How does a protein grip a surface crowded with arginine and lysine? Those flexible, charged side chains are comfortable in water, and any partner must repay the cost of displacing it. This site on a bacterial DUF488 domain-containing protein poses that problem, with leucine, proline and tryptophan scattered among the charges.

Target sequence: MGTIAVKRVYEPPAEGDGVRILVDRLWPRGLSKERAKVDLWLKDIAPSPDLRRRYCQPRGGWAPDKWDEFKQAYFAELEEKQELVSEILKHASSSCVTLLFAAKSEGLNNAVALKEYLEGRGGAGQEEGG

Starting binder, a helical miniprotein of 91 residues: QEEEEEEEEMSAQELRDLIEMYKLDMAEYLEEKGFENAAAFRAAIRKYEKSMREGLENIPGMSASDAEQISREMYDFGEKYMEERLRRRRQ

Structure prediction before any mutation:
């Protein structure tokens, strides 16, 4: 399996990025499709409006003291979106994947949480063992 | 050929969720900037809506009528947000 990286969508694209997958629900403000070089926009894998309302600060960003709580809630949403999770893992099986996000915090954002979920083998036992 | 307007593939629920996400995002944008008067607020609302419209072009299934509805709702939301924030500053 190739690597799964995270990268702010406003940083310049690089060939080492592999498959560039935008995982935000909204398109990045002020960034054209041509400049973004997004290969796949999986907007429905992004945290729901409810999670954004609950855990994002009014100035934007995820409160550090609520980060673990947000991750648990987001992982619960991801359990209901296994088709999208599998799509990312399929790309990662044959190449590098870079998850793109717009948030200013590079350490506390939905793409970091999603990467953590994917690397934890989201849905252990999801595969039929046979 | 049908004469009825055919909506692109966005469902009513998807449209409502998208509008809610944009409202949350606009509120964050306006709060971060901290505008002090109506003229500054309205300029910011217009700038936000223009950027939003550019992003809507990238959504599969986005119809012109849905984009116009989103814009109308966002202008209404921005105006209400502005009025509430300016009212609170007076108190």
């Amino acid at each position: 399996m190739g690597t799964i990286a995270v990268k702010r969508v406003y940083e310049p694209p690089a060939e080492g990025d592999g498959v560039r997958i935008l995982v935000d629900r909204l398109w990045p403000r002020g960034l054209s499709k041509e400049r973004a070089k997004v290969d796949l926009w999986l907007k429905d894998i992004a945290p729901s409006p409810d999670l954004r309302r609950r855990y994002c600060q009014p100035r934007g960003g995820w409160a550090p003291d609520k980060w673990d709580e947000f991750k648990q809630a987001y992982f619960a949403e991801l359990e209901e979106k296994q088709e999208l999770v599998s799509e990312i893992l399929k790309h990662a099986s044959s190449s590098c994947v870079t998850l793109l996000f717009a948030a200013k915090s590079e350490g506390l954002n939905n793409a970091v949480a999603l990467k953590e979920y994917l690397e934890g083998r989201g849905g252990a036992g999801q595969e039929e063992g046979g | 050929q049908e004469e009825e307007e055919e909506e692109e593939e966005m469902s009513a629920q998807e449209l409502r969720d998208l509008i809610e996400m944009y409202k949350l995002d606009m509120a964050e944008y306006l709060e971060e900037k901290g505008f002090e008067n109506a003229a500054a607020f309205r300029a910011a609302i217009r700038k936000y809506e223009k950027s939003m419209r550019e992003g809507l072009e990238n959504i599969p299934g986005m119809s012109a009528s849905d984009a116009e509805q989103i814009s109308r709702e966002m202008y209404d939301f921005g105006e209400k947000y502005m009025e509430e924030r300016l009212r609170r500053r007076r108190q």

All structures and binding changes described here are computational predictions, unconfirmed by experiment. Mutations are in the binder, and each mutant is made from and compared with the working design, meaning the best so far.

Is binding to the target diminished in the M21G+E31Y mutant?

Prediction: Yes, greatly diminished. In the binder's first helix, M21 lies against target R25, L26, P49 and R52, whereas glycine only grazes L26. Position 31 trades target P58 for R59, and binder L24 and D25 both lose contact with target R52. Glycine may both leave a gap and loosen the helix, though its effect cannot be separated from that of E31Y.

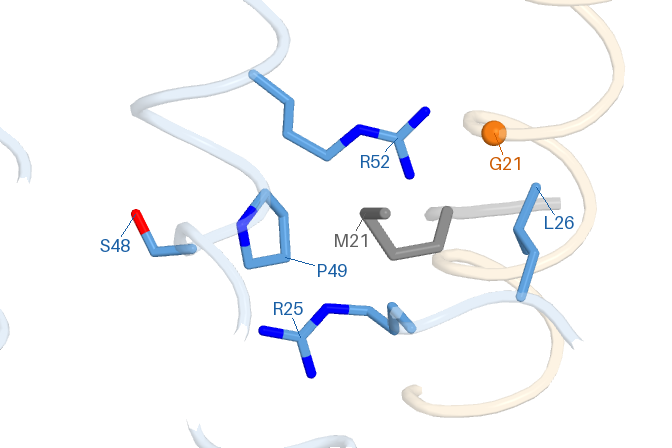
M21G beside target R25, L26, P49 and R52, with the old side chain gray, the new one orange and target residues blue. Each close-up shows one of several predicted models, with close polar atoms joined by dashes; some don't hold up in repeat predictions, and the text doesn't count them.

Does E32D+Y48D weaken the interaction between the binder and the target?

Prediction: Yes, it weakens it severely. In the working design, E32 forms a salt bridge with target K104, and Y48 rests against target R29. The mutant cannot be placed reliably on the target, so its contacts are unknown. Extra negative charge is apparently not enough, even against a basic surface.

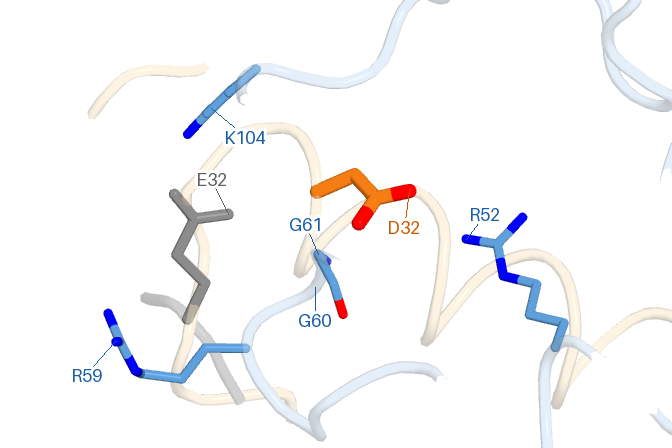
E32D, with the mutant overlaid on the earlier design's pose, near target R52, R59 and K104.

Is S51Y harmful or helpful to the complex with the target?

Prediction: Helpful. S51, in the binder's second helix, hydrogen-bonds to the backbone of target G30. Tyrosine gives up that bond and lies against both R29 and G30. Glycine leaves the target backbone accessible, and a broad ring plausibly covers this loop better than serine can. S51Y joins the working design.

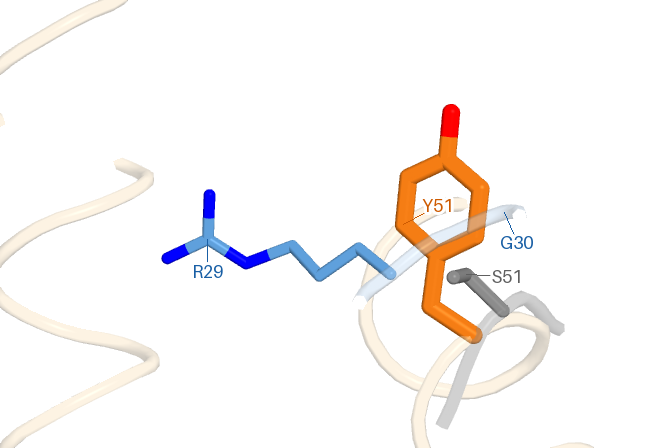
S51Y beside target R29 and G30.

Might the Y29P+Y51Q mutant be expected to bind the target more poorly?

Prediction: Yes, much poorer binding is expected. Binder Y29 leans on target R29, while proline finds no lasting partner. Glutamine at 51 keeps target R29 but loses G30. Binder E20 also leaves target P49, and binder E32 loses its bridge to target K104. These scattered losses suggest that proline distorts the first helix, although either missing ring could contribute.

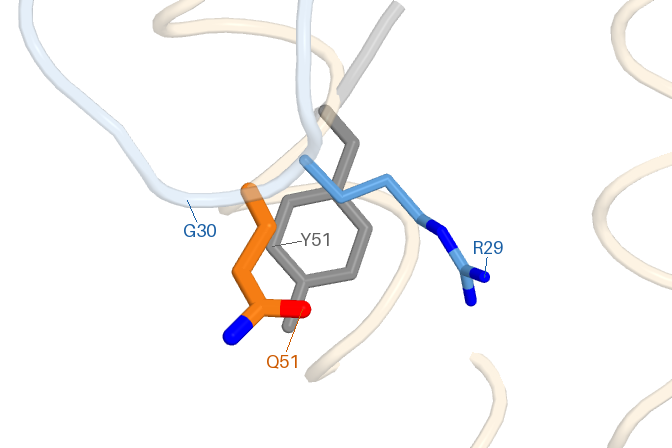
Y51Q beside target R29 and G30.

Does M21A make the binder bind the target better?

Prediction: No, binding stays about the same, and M21 is retained. Alanine still touches target R25 and L26 but cannot reach P49 or R52, so methionine's length appears dispensable. The earlier M21G+E31Y result may therefore reflect glycine's flexibility, its lack of even a methyl group, or E31Y.

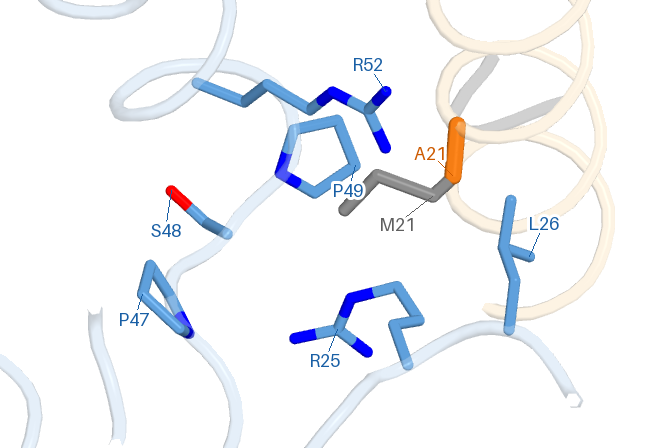
M21A among target R25, L26, P49 and R52.

Is binding to the target diminished in the G55P mutant?

Prediction: Yes, sharply diminished. Binder G55 only brushes target W27 and W41, and proline actually settles against W27, so the contacts do not explain the loss. A likely cause is strain in the second helix, since proline restricts the backbone and lacks the amide hydrogen used in helical hydrogen bonds.

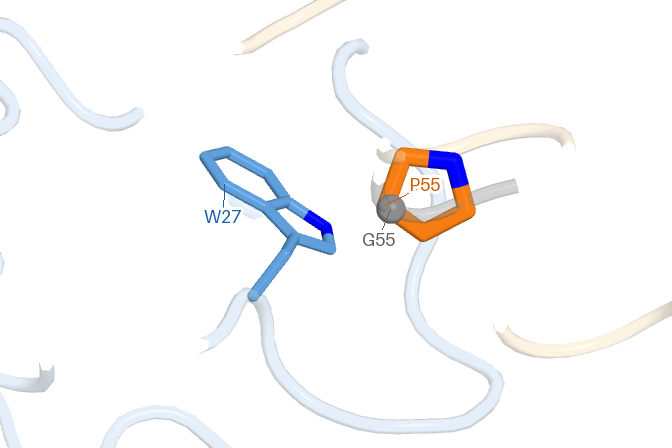
G55P beside target W27.

Does D17E+Y48N weaken the interaction between the binder and the target?

Prediction: Yes, it weakens the interaction. Either acid at binder position 17 just skims target P49. At 48, asparagine replaces the ring's contact with target R29 by a hydrogen bond. An exposed hydrogen bond competes with water and may be worth less than an aromatic face against arginine, though D17E could share the blame.

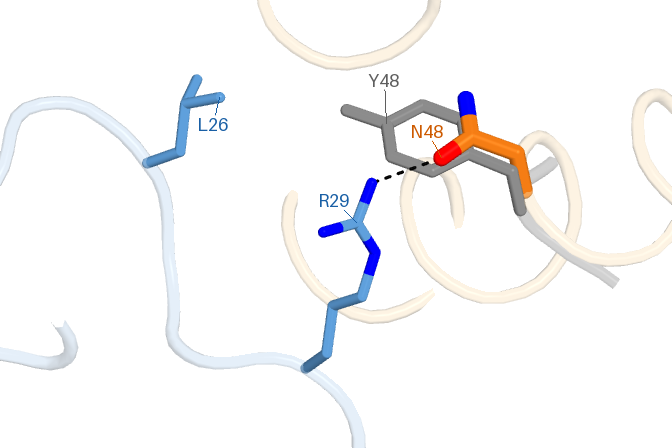
Y48N near target L26 and R29.

Is Y51V harmful or helpful to the complex with the target?

Prediction: Harmful. Valine keeps contact with target R29 but, like glutamine before it, misses G30. This supports the idea that tyrosine helps by spanning both residues. Valine's branched side chain is also a modest fit for a helix.

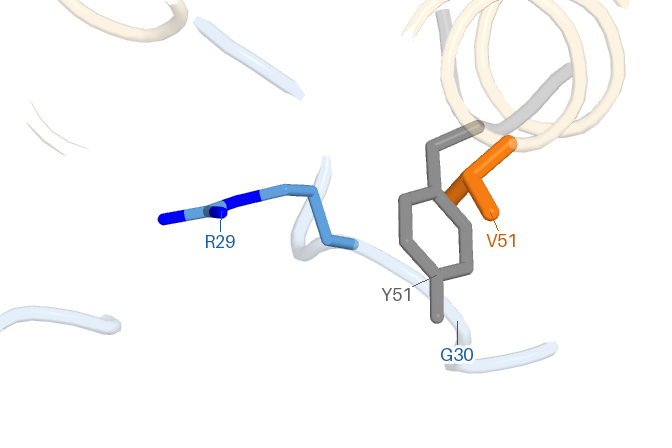
Y51V beside target R29 and G30.

Might the L18D+N58Y mutant be expected to bind the target more poorly?

Prediction: No; it should bind better. Binder L18 hardly reaches target L26, whereas aspartate forms salt bridges with target R25 and K43. At binder position 58, tyrosine keeps asparagine's contacts with target W27 and W41, and also lies along K33 and hydrogen-bonds to its backbone. Both the charge pairing and the larger ring may contribute, and both mutations enter the working design.

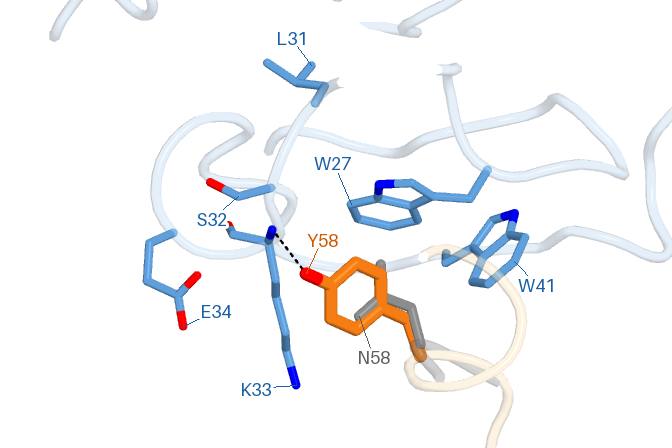
N58Y among target W27, K33 and W41.

Does E32A+Y48F make the binder bind the target better?

Prediction: No, binding is about level, and neither mutation is kept. Alanine gives up the salt bridges from binder E32 to target R29 and K104, while binder D25 gains contact with target R52. Phenylalanine at 48 rests on target R29 as tyrosine does. Unless opposing effects cancel, those bridges and the tyrosine hydroxyl seem to add little.

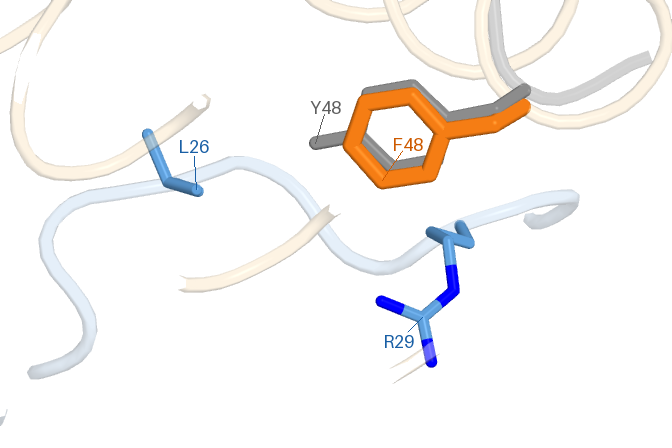
Y48F near target L26 and R29.

Is binding to the target diminished in the E28K+Y51F mutant?

Prediction: Yes, greatly diminished. Binder E28 pairs with target R52 and touches P58 and R59. Lysine loses all of these and merely grazes target R29. The ring at 51 shifts from target R29 and G30 to G30 and S32, and binder E32 parts from target K104. Placing a positive charge among arginines is a plausible cause, but Y51F may matter too.

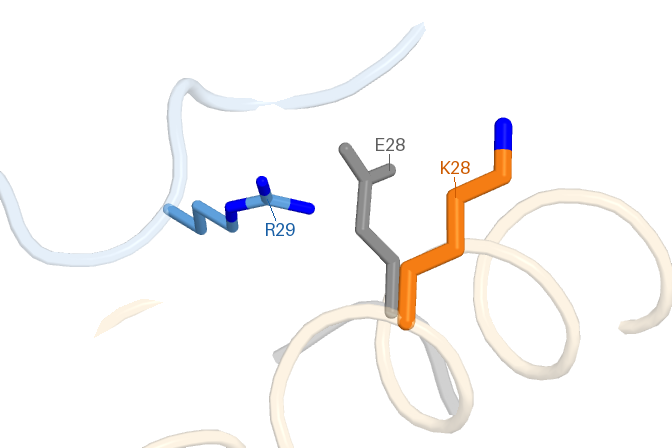
E28K near target R29, with the old binder overlaid on the new pose.

Does I59T+I70V weaken the interaction between the binder and the target?

Prediction: No, the interaction tightens. In a binder loop, I59 touches target W41 and K43. Threonine keeps only K43, and neighbouring binder P60 now meets W41. Position 70, in the third helix, has no persistent target contact with either side chain. The loop may settle more comfortably, but the contacts do not clearly explain the gain. Both mutations are carried forward.

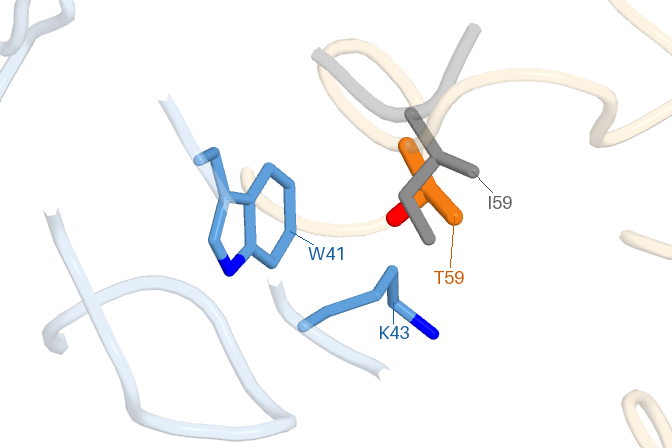
I59T beside target W41 and K43.

Is E20D harmful or helpful to the complex with the target?

Prediction: Neither; roughly neutral, so E20 stays. The shorter acid still touches target P49 but no longer forms a salt bridge with R53. That pairing may barely repay the cost of taking water away from the two charges.

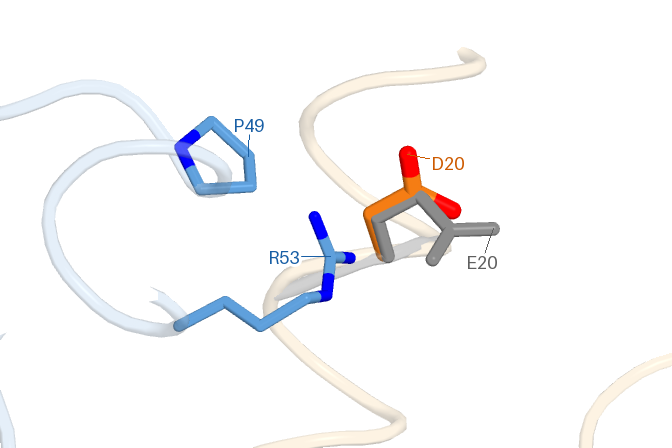
E20D beside target P49 and R53.

Might the M21Y+Y22V mutant be expected to bind the target more poorly?

Prediction: No; binding should be similar, and the working design is unchanged. Tyrosine at 21 keeps methionine's partners and adds target P47, including a hydrogen bond to its backbone. Valine at 22 still meets target L26, while binder L24 loses target P49. Gains and losses may offset each other, or both positions may simply be tolerant.

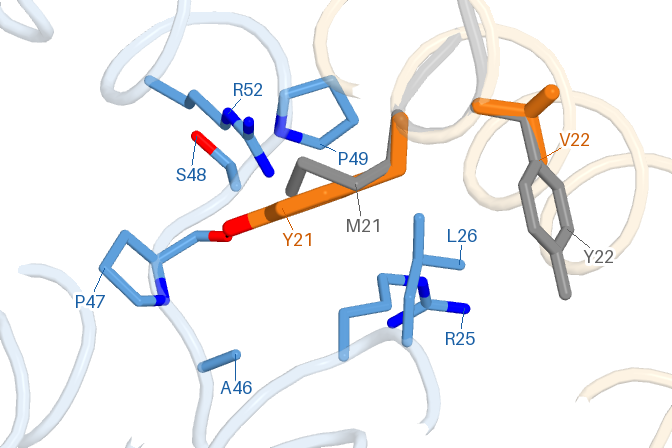
M21Y+Y22V among target R25, L26, P47, P49 and R52.

Does E20K+Y48F make the binder bind the target better?

Prediction: No, binding stays about the same, and the pair is not adopted. Lysine at 20 keeps target P49 and loses the bridge to R53, while phenylalanine again preserves contact with target R29. That even a charge reversal is tolerated strengthens the inference that the acid at 20 matters little.

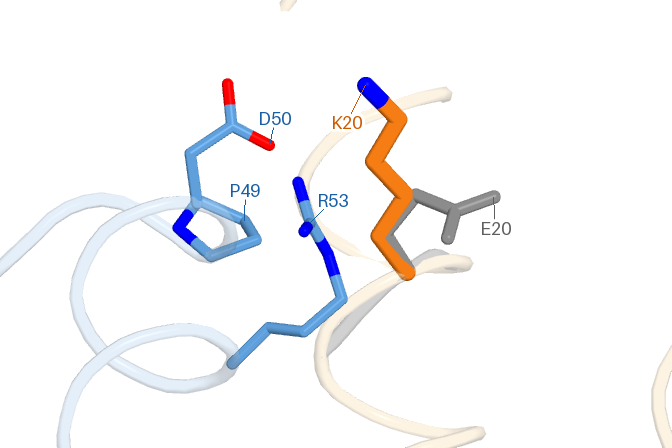
E20K near target P49, D50 and R53.

Is binding to the target diminished in the D18N+E20D mutant?

Prediction: Yes, diminished. Asparagine at 18 loses the salt bridges to target R25 and K43, leaving only glancing contact with L26 and K43. Aspartate at 20 again loses target R53. Since E20D alone is roughly neutral, D18N is the likely cause. Asparagine is nearly the same shape as aspartate, which points to charge as the useful feature.

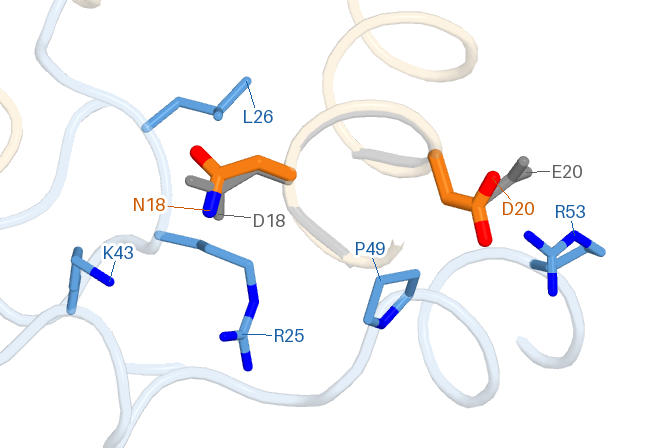
D18N+E20D near target R25, L26, K43, P49 and R53.

Does D18P weaken the interaction between the binder and the target?

Prediction: Yes, it weakens the interaction. Proline forfeits the bridges to target R25 and K43 and makes no stable contact in their place. Binder E14 no longer sits close to the like-charged target D44, but any relief appears insufficient. The result again fits a need for the acid, although proline may also disturb the helix.

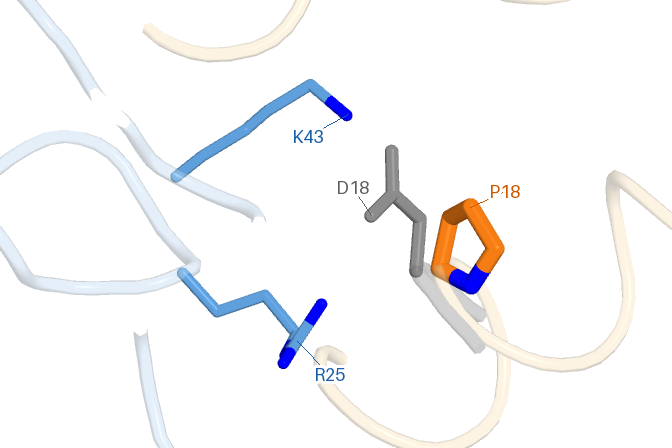
D18P beside target R25 and K43.

Is Y58N+T59I harmful or helpful to the complex with the target?

Prediction: Harmful. Both positions revert to their starting residues. Asparagine touches target W27 and W41 but lacks tyrosine's contact and backbone hydrogen bond with K33. Isoleucine keeps target K43 and regains W41, which binder P60 loses. Because D18 and V70 remain, the result suggests that Y58 and T59 have value as a pair, without showing how it divides between them.

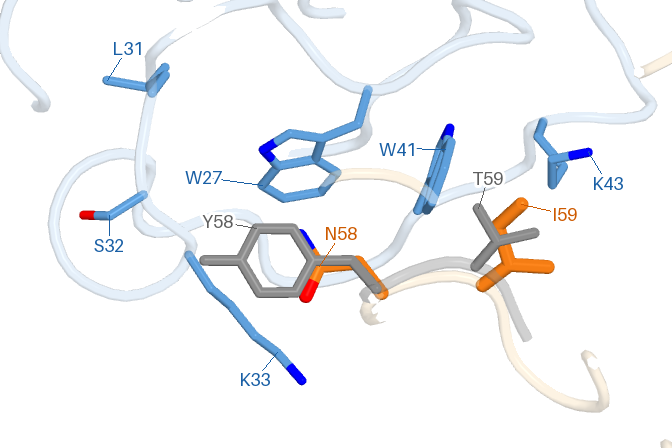
Y58N+T59I among target W27, K33, W41 and K43.

The best design overall carries L18D+S51Y+N58Y+I59T+I70V. It is predicted to bind far better than the starting binder, and its interface is modelled with confidence.

Final sequence: QEEEEEEEEMSAQELRDDIEMYKLDMAEYLEEKGFENAAAFRAAIRKYEKYMREGLEYTPGMSASDAEQVSREMYDFGEKYMEERLRRRRQ

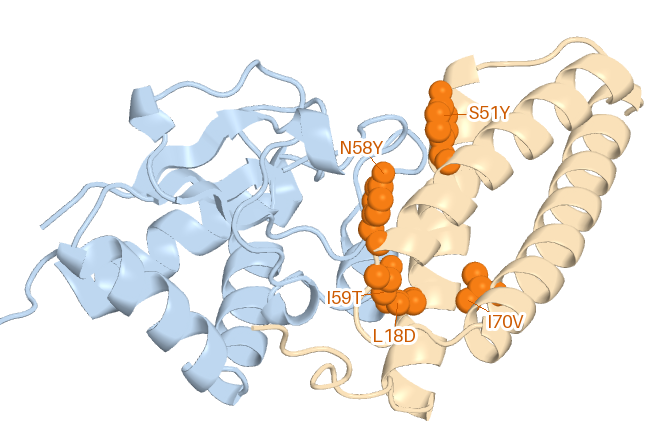
The whole final complex, with the target pale blue, the binder pale orange and side chains that differ from the start as orange spheres.

The predictions favor a binder whose first helix places acids at particular target charges. The clearest case is aspartate at 18, bridging target R25 and K43. Binder E28, paired with target R52, also looks worth keeping, though the evidence comes from a double mutant. Binder D25 pairs with target R29 but is untested, and the bridges from 20 and 32 appear expendable. Among these acids, binder positions 21, 22 and 24 cover the patch around target L26 and P49, with side chains of quite different sizes accepted at 21.

On the second helix, the predictions favor aromatic rings: tyrosine or phenylalanine at 48 against target R29, tyrosine at 51 across target R29 and G30, and tyrosine at 58 against target W27 and K33. In the following loop, the favored arrangement sets binder T59 against target K43 and binder P60 against target W41.

They disfavor removing the charge at 18, replacing the ring at 51 with valine, and putting proline in the interface helices. Glycine at 21, lysine at 28 and small polar residues at 48 are also best avoided, although each appears only alongside another mutation.